# An antibody Fv against primosomal replication protein N

## The starting interface

The starting design is an antibody Fv set against strands and loops of primosomal replication protein N from Pseudomonadota. All structures and outcomes here are computed rather than measured, so real binding may differ.

Target: MNRMVLQAAVIERGAMRYTPAGLPALDLRLEHESTVTEAGHPRKLRLELKAVVIGPLAQRVNQVELGVPQQFAGFLASQRNGRGVVLHITELL

Starting design: VH: EVTLKESGPALVKPTQTLTLTCTFSGFSLSTFDVGVGWIRQPPGKALEWLANILFDDSKIYNPSLKNRLTISKDTSKNQVVLTMTNMDPVDTATYYCARADEYAIDVWGQGTMVTVSS VL: DIQMTQSPSSLSASVGDRVTITCLASEDIYKRLAWYQQKPGKAPKLLIYAADNLESGVPSRFSGSGSGTDYTLTISSLQPEDFATYYCQQYFSPYLTFGGGTKVEIK

Computed backbone of the complex, before any changes:
């Protein structure tokens, strides 16, 4: 199972584009902040995460208000050259 | 290992219809965001993209040639077929098929030369 | 339709030279640009994707840069096997277009 749900704000959004095969695509940078409980203690965390939407959902995500937290669902994958992780967004919750 | 190979006639007469087949192995055209495209190159000239067909049967054609092109696939045979109508001597070129994915057109066939002449 | 203008159309250089090839897009393509190498009688080979990402197995002497409309392929130290024609290609639009090519010859 590889499913991630993250509440995050879009802090950067690329222009609507297409993959070389021809699907619409959108590149994002997400920012998440929260306080969670880890081993019984509060932990404040902040995360910036690259994300991509490939396919028709890109049109809807292109309309998401910048800076406003939204719930995104998808899966994590490595980038092609192994340079970090990207969230592939498949749902707006 | 990913491979693609073009097949079809080497010689076509003007006004005839060209049918080219791309047979590939090492990947499936049912994989998300995978496509197969056709690109041609007249002798000594630049590359010109013709069409892509995607895993979901979506088709994208070069707008300048769209009335002459039809692309189709048979996923079970690992084949993509391009049909180009009303051939003219200016269409003389090497025709390539190639795989496209999220990042690039990364694997090309070796190409097949098609000459259009009387 | 996004036009790609490549310069120079040809160049001569010696082994060891630094070679720079330029590609100009008619509009911003947001780094959705690939570079290909094509040797005579052979199919093109992918070198660079997304403007500056080196494809696996491509020698590190190749690099890409640029943003907006202006993009560059650099060969830091030209080798005998680098004789080829180089093409840029945009994929920002679903309608793919290539530059006119740059032929690199040994002096």
């Amino acid at each position: 199972m590889n499913r991630m749900v993250l509440q995050a704000a879009v802090i950067e959004r690329g222009a609507m584009r297409y993959t070389p095969a021809g699907l619409p695509a959108l590149d994002l940078r997400l920012e998440h902040e929260s306080t969670v409980t880890e081993a019984g203690h509060p932990r404040k965390l902040r995360l910036e995460l690259k994300a991509v939407v490939i396919g028709p959902l890109a049109q809807r995500v292109n309309q998401v208000e910048l800076g406003v937290p939204q719930q995104f669902a998808g899966f994590l994958a490595s980038q092609r050259n192994g340079r970090g992780v990207v969230l592939h967004i498949t749902e707006l919750l | 290992e990913v491979t693609l190979k073009e097949s079809g006639p080497a010689l076509v007469k003007p006004t005839q219809t060209l049918t080219l087949t791309c047979t590939f192995s090492g990947f499936s055209l049912s994989t998300f965001d995978v496509g197969v495209g056709w690109i041609r190159q007249p002798p000594g000239k630049a590359l010109e993209w013709l069409a892509n067909i995607l895993f979901d049967d979506s088709k994208i054609y070069n707008p300048s040639l769209k009335n002459r092109l039809t692309i189709s696939k048979d996923t079970s045979k690992n084949q993509v077929v391009l049909t180009m109508t009303n051939m003219d001597p200016v269409d003389t070129a090497t025709y390539y098929c190639a795989r496209a994915d999220e990042y690039a057109i990364d694997v090309w066939g070796q190409g097949t030369m098609v000459t259009v002449s009387s | 339709d996004i036009q790609m203008t490549q310069s120079p159309s040809s160049l001569s250089a010696s082994v060891g030279d630094r070679v720079t090839i330029t590609c100009l897009a008619s509009e911003d393509i947001y780094k959705r640009l690939a570079w290909y190498q094509q040797k005579p009688g052979k199919a093109p080979k992918l070198l660079i994707y997304a403007a500056d990402n080196l494809e696996s197995g491509v020698p590190s002497r190749f690099s890409g840069s640029g943003s907006g409309t202006d993009y560059t392929l650099t060969i830091s130290s030209l080798q005998p096997e680098d004789f080829a024609t180089y093409y840029c290609q945009q994929y920002f639009s679903p309608y793919l277009t290539f530059g006119g090519g740059t032929k690199v010859e040994i002096k």

Binder residues are marked HC (heavy chain) or LC (light chain), and unmarked residues belong to the target. Numbering runs sequentially along each chain.

The HC loops surround the target stretch from Thr19 to Leu23 and reach Ile54. The LC lies along Ala15, Arg17, Tyr18 and Pro20. Acidic side chains from both chains form salt bridges with Arg80.

## Around target Ala21 and Arg80

The bottom line on HC G35P + LC Y49T is much poorer predicted binding than the starting design, the first incumbent. HC Gly35 only grazes Ala21, while LC Tyr49, a framework residue, rests against Arg80 and Asn81. The variant cannot be placed reliably on the target. Proline may distort the backbone and threonine may fall short of the target loop, but their effects cannot be separated.

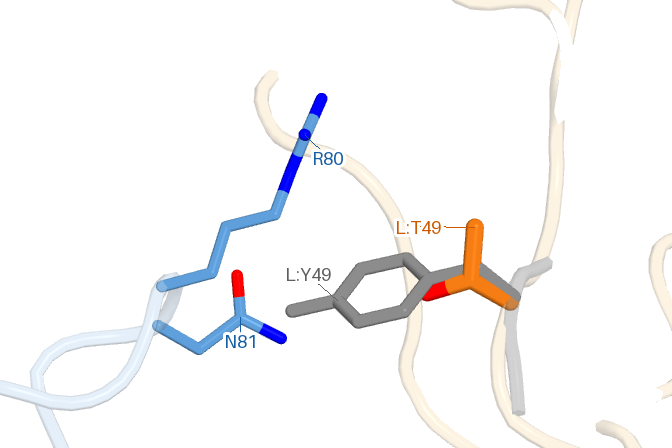
LC Y49T is overlaid on the earlier pose near target Arg80 and Asn81, with the old side chain gray, the new one orange and target residues blue. Only one of the repeated predictions is pictured each time, with dashes for its possible hydrogen bonds; a bond that most other predictions lack is treated as absent in the text.

The HC Y103D + LC Y30H variant is predicted to form a tighter complex than the incumbent, and replaces it. HC Asp103 lies against Arg80 and LC His30 against Ala15, just as the tyrosines do. An acid is a plausible neighbor for arginine, but no new salt bridge appears, and the contacts leave the gain unexplained.

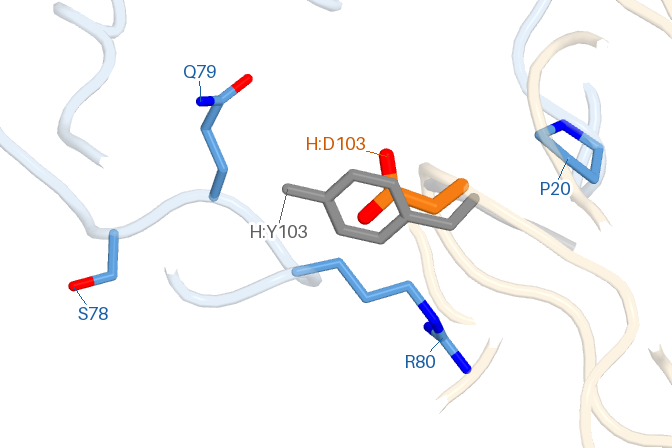
HC Y103D is shown with target Pro20, Ser78, Gln79 and Arg80.

Computed against the incumbent, HC G35Q is strongly negative for binding. The light touch of HC Gly35 on Ala21 gives way to a complex with no dependable arrangement. Together with the proline variant, this single mutation suggests that the position needs glycine's small size or backbone freedom.

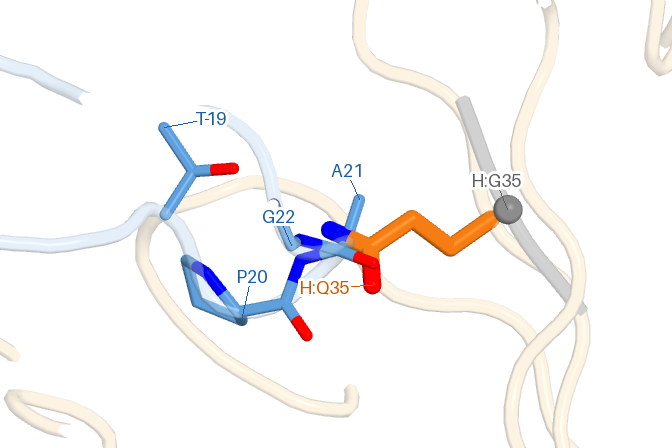
HC G35Q is overlaid on the earlier pose beside target Thr19 through Gly22.

## Along target Ala15 to Leu23

The HC F55M + LC F92R mutations sharply reduce predicted affinity. HC Phe55 leans on Leu23, whereas methionine finds no lasting partner. LC Phe92 covers Ala15 and Arg17 and makes a backbone hydrogen bond with Tyr18; arginine trades these for a hydrogen bond to the Met16 backbone. New contacts elsewhere with Thr19 and Arg83 apparently do not offset the lost aromatic packing and other losses at Gly22, Leu23 and Asn81.

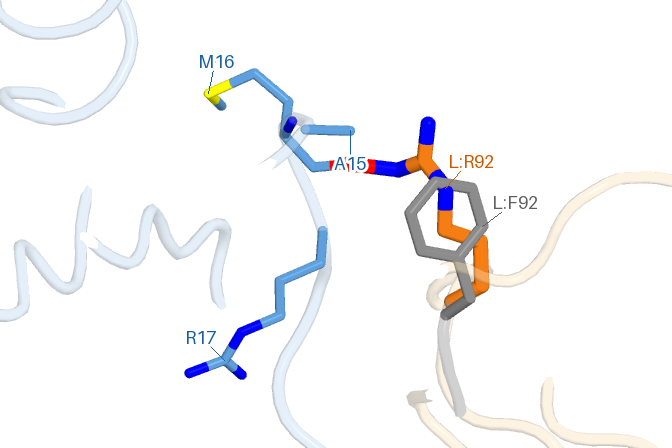
LC F92R is shown with target Ala15, Met16 and Arg17.

Assessed for binding, HC N52V + HC A100V + LC E55W + LC P94Y is predicted to hold the target far less strongly than the incumbent. HC Val52 cannot make the asparagine's hydrogen bonds to the Pro20 and Ala21 backbone, and HC Val100 keeps Ala21 but loses Pro20. LC Trp55 replaces a salt bridge to Arg80 with packing, while LC Tyr94 stays on Tyr18. HC Asp103 gains a salt bridge to Arg80, but HC Asp106 loses its own, and HC Asp101 loses its backbone bond to Ala21. The net loss of polar anchors is a likely cause.

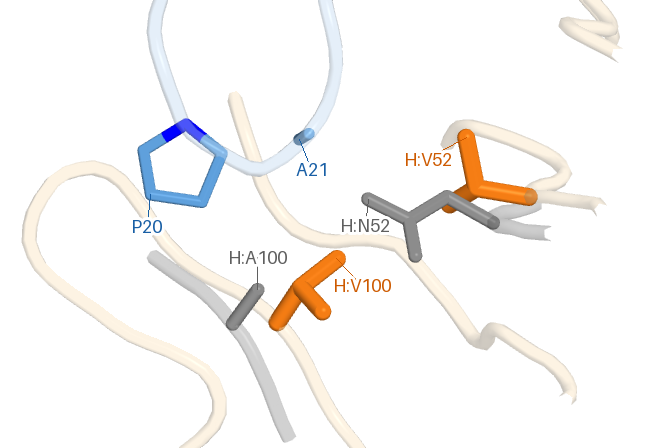
HC A100V + HC N52V is shown with target Pro20 and Ala21.

In terms of predicted binding, LC Y49K + LC F92L is a large step backward. In the incumbent, LC Tyr49 lies against Arg80 and hydrogen bonds to the Asn81 backbone, and LC Phe92 covers Ala15 and Arg17. The variant's placement is uncertain. Lysine may repel Arg80, and leucine may be a poor substitute for a flat ring.

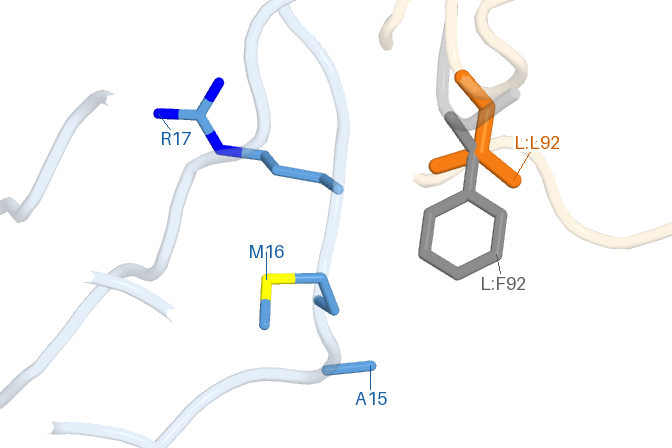
LC F92L is shown with target Ala15, Met16 and Arg17.

The verdict on HC D33E + HC I60P + LC F92W + LC S93T is much poorer predicted binding. The longer HC Glu33 loses the aspartate's hydrogen bond to Thr19 and its close fit against Thr19, Leu23 and Ile54. HC Pro60 gives up Gly22. LC Trp92 still covers Ala15 and Arg17 but lacks the backbone bond to Tyr18, which LC position 93 only brushes before and after. New hydrogen bonds to Arg80 and Asn81 seem insufficient to compensate.

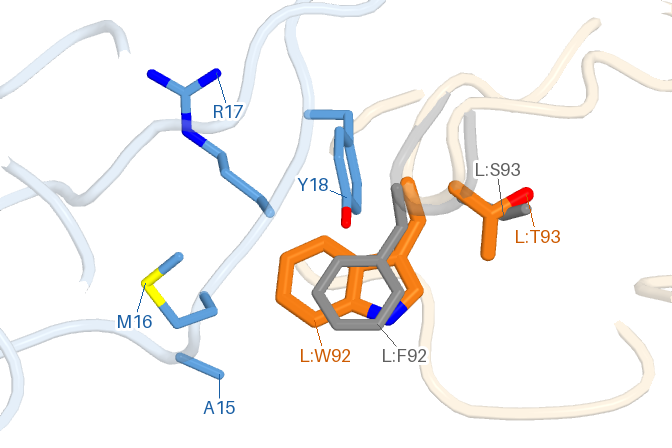
LC F92W + LC S93T is shown with target Ala15 through Tyr18.

The complex with HC L54Y + HC I105S + LC H30Y + LC Y91L is modelled as far weaker than the incumbent's. Beforehand, HC Leu54 spans Ala21 to Leu23, LC His30 meets Ala15, and LC Tyr91 rests on Pro20, which HC Ile105 skims. No trustworthy arrangement emerges afterward. A disturbed fit around Pro20 to Leu23 is plausible, but no single mutation can be blamed.

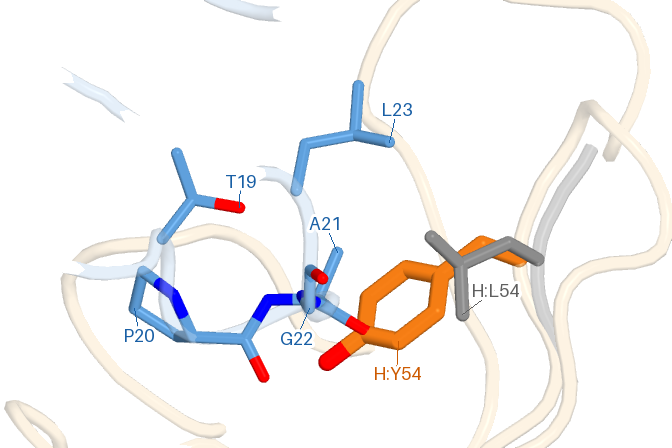
HC L54Y is overlaid on the earlier pose beside target Thr19 through Leu23.

Computed against the incumbent, HC D101N + HC D106E + LC R32G + LC P94R is negative for binding. Both HC mutations remove salt bridges to Arg80, although HC Asn101 keeps the backbone bond to Ala21. Since glutamate retains the charge, geometry probably matters too. LC Gly32 relieves a like-charge encounter with Arg17 but sacrifices packing there and a salt bridge to target Asp27. LC Arg94 stays on Tyr18 and adds a hydrogen bond to the Gly22 backbone.

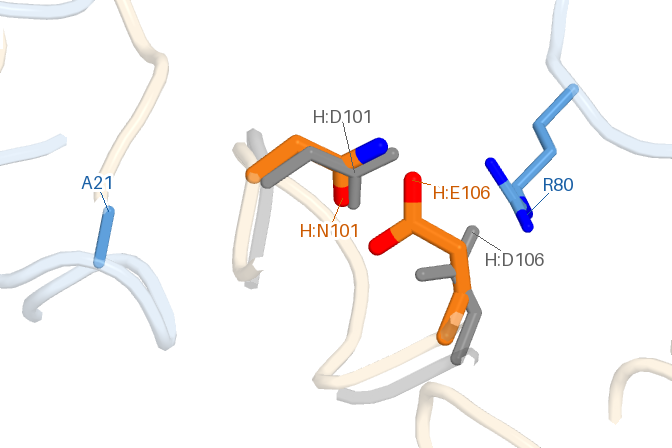
HC D101N + HC D106E is shown with target Ala21 and Arg80.

## CDR-L3 at target Tyr18 and Pro20

The LC P94I mutation enhances predicted affinity and is carried into the incumbent. Both side chains sit against Tyr18, so no new partner explains the gain. A longer side chain or release from proline's backbone constraint may improve the fit.

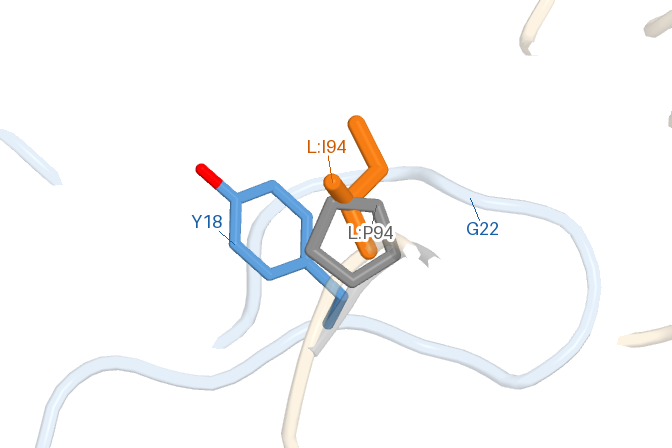
LC P94I is shown with target Tyr18 and Gly22.

Assessed for binding, LC I94K is expected to hold the target about as strongly as the incumbent, which stays. Lysine also lies against Tyr18, perhaps using its hydrocarbon stem much as isoleucine uses its branched chain.

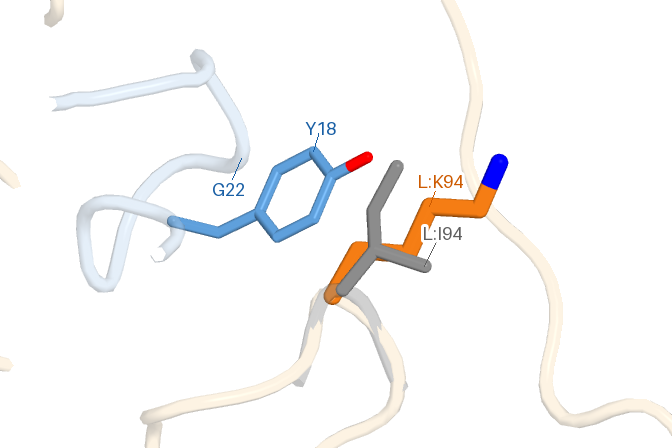
LC I94K is shown with target Tyr18 and Gly22.

In terms of predicted binding, HC A104V + LC H30Y + LC Y91D + LC I94K is an improvement, and all four mutations enter the incumbent. HC Val104 settles against Arg80, which alanine hardly reaches. The LC positions keep their respective partners, Ala15, Pro20 and Tyr18, while LC Arg32 loses its salt bridge to target Asp27. The added packing may help, but only the lysine has been tried alone, with little effect.

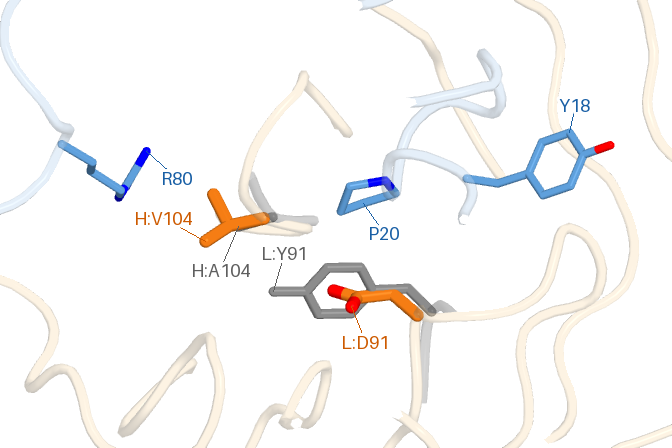
LC Y91D + HC A104V is shown with target Tyr18, Pro20 and Arg80.

The bottom line on LC D91W + LC F92S is much poorer predicted binding. LC Trp91 reaches Thr19 as well as Pro20, and the salt bridge to target Asp27 returns. However, LC Ser92 loses the ring's packing across Ala15, Met16 and Arg17, along with the backbone bond to Tyr18. That loss probably dominates, although LC Phe92 is never mutated alone.

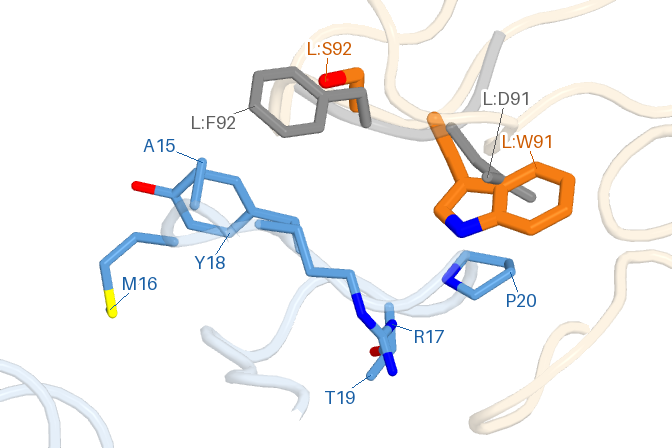
LC F92S + LC D91W is shown with target Ala15 through Pro20.

## The HC loops and their neighbors

The HC N52E + LC N53H variant is predicted to form a much looser complex than the incumbent. HC Asn52 hydrogen bonds to the Pro20 and Ala21 backbone, and LC Asn53 to Asn81, whereas the variant has no convincing placement. Glutamate, like the earlier valine, lacks asparagine's hydrogen bond donor, which may be part of the reason.

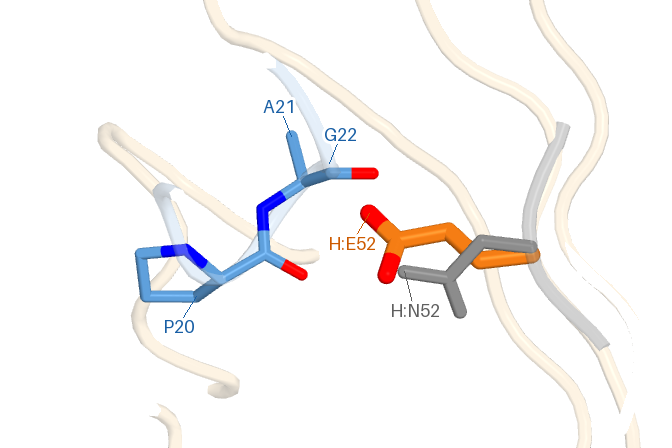
HC N52E is overlaid on the earlier pose beside target Pro20, Ala21 and Gly22.

Computed against the incumbent, HC F32E + HC E102T is negative for binding. HC Phe32 covers Leu23 and Ile54, while glutamate makes no stable contact, probably because charge suits this nonpolar patch poorly. Neighboring HC Asp33 also lets go of Thr19 and Leu23. HC Thr102 preserves its position's contact with Ile54.

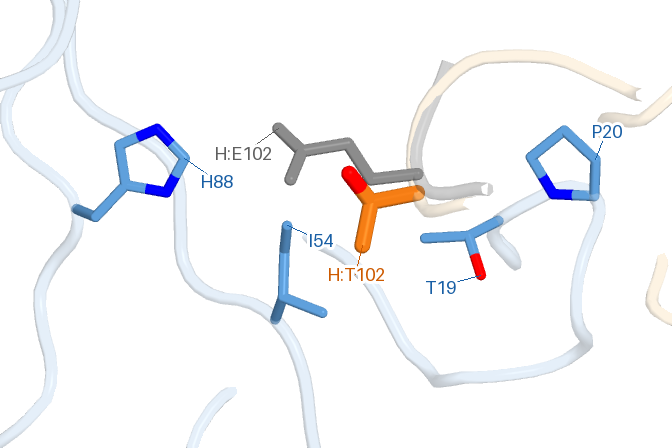
HC E102T is shown with target Thr19, Pro20, Ile54 and His88.

The HC D103S mutation is roughly neutral for predicted affinity and is not kept. Aspartate rests against Arg80, whereas serine only skims it and Pro20. This suggests that neither the charge nor the packing at this position is essential.

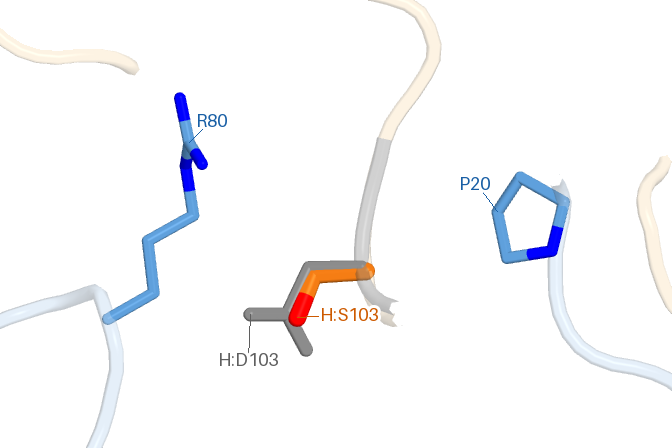
HC D103S is shown with target Pro20 and Arg80.

## The whole interface

The best design carries HC Y103D + HC A104V + LC Y91D + LC P94K relative to the start, with LC Tyr30 restored. Its predicted binding is far better than the starting design's, and its interface is modelled with confidence.

Final design: VH: EVTLKESGPALVKPTQTLTLTCTFSGFSLSTFDVGVGWIRQPPGKALEWLANILFDDSKIYNPSLKNRLTISKDTSKNQVVLTMTNMDPVDTATYYCARADEDVIDVWGQGTMVTVSS VL: DIQMTQSPSSLSASVGDRVTITCLASEDIYKRLAWYQQKPGKAPKLLIYAADNLESGVPSRFSGSGSGTDYTLTISSLQPEDFATYYCQQDFSKYLTFGGGTKVEIK

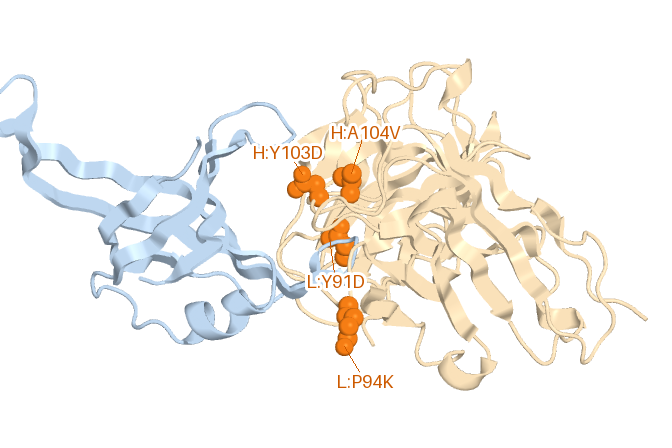
The final complex is shown with the target pale blue, the binder pale orange and side chains that differ from the start as orange spheres.

The predictions favor a close fit around target Thr19 to Leu23, with hydrogen bonds from HC Asp33, HC Asn52 and the HC Asp101 backbone. They favor small residues at HC Gly35 and HC Ala100, and nonpolar cover from HC Phe32, HC Leu54, HC Phe55 and HC Ile60. Along Ala15 to Tyr18 they favor LC Phe92, with isoleucine or lysine preferred to proline at LC position 94.

Around Arg80, the favored arrangement combines salt bridges from HC Asp101, HC Asp106 and LC Glu55 with packing from LC Tyr49 and HC Val104. HC position 103 accepts aspartate or serine.

Most of these preferences are inferred from combined mutations. Within that limit, the predictions argue against enlarging HC Gly35, replacing HC Asn52 or LC Phe92, putting charge on the Leu23 and Ile54 patch, or giving up salt bridges to Arg80.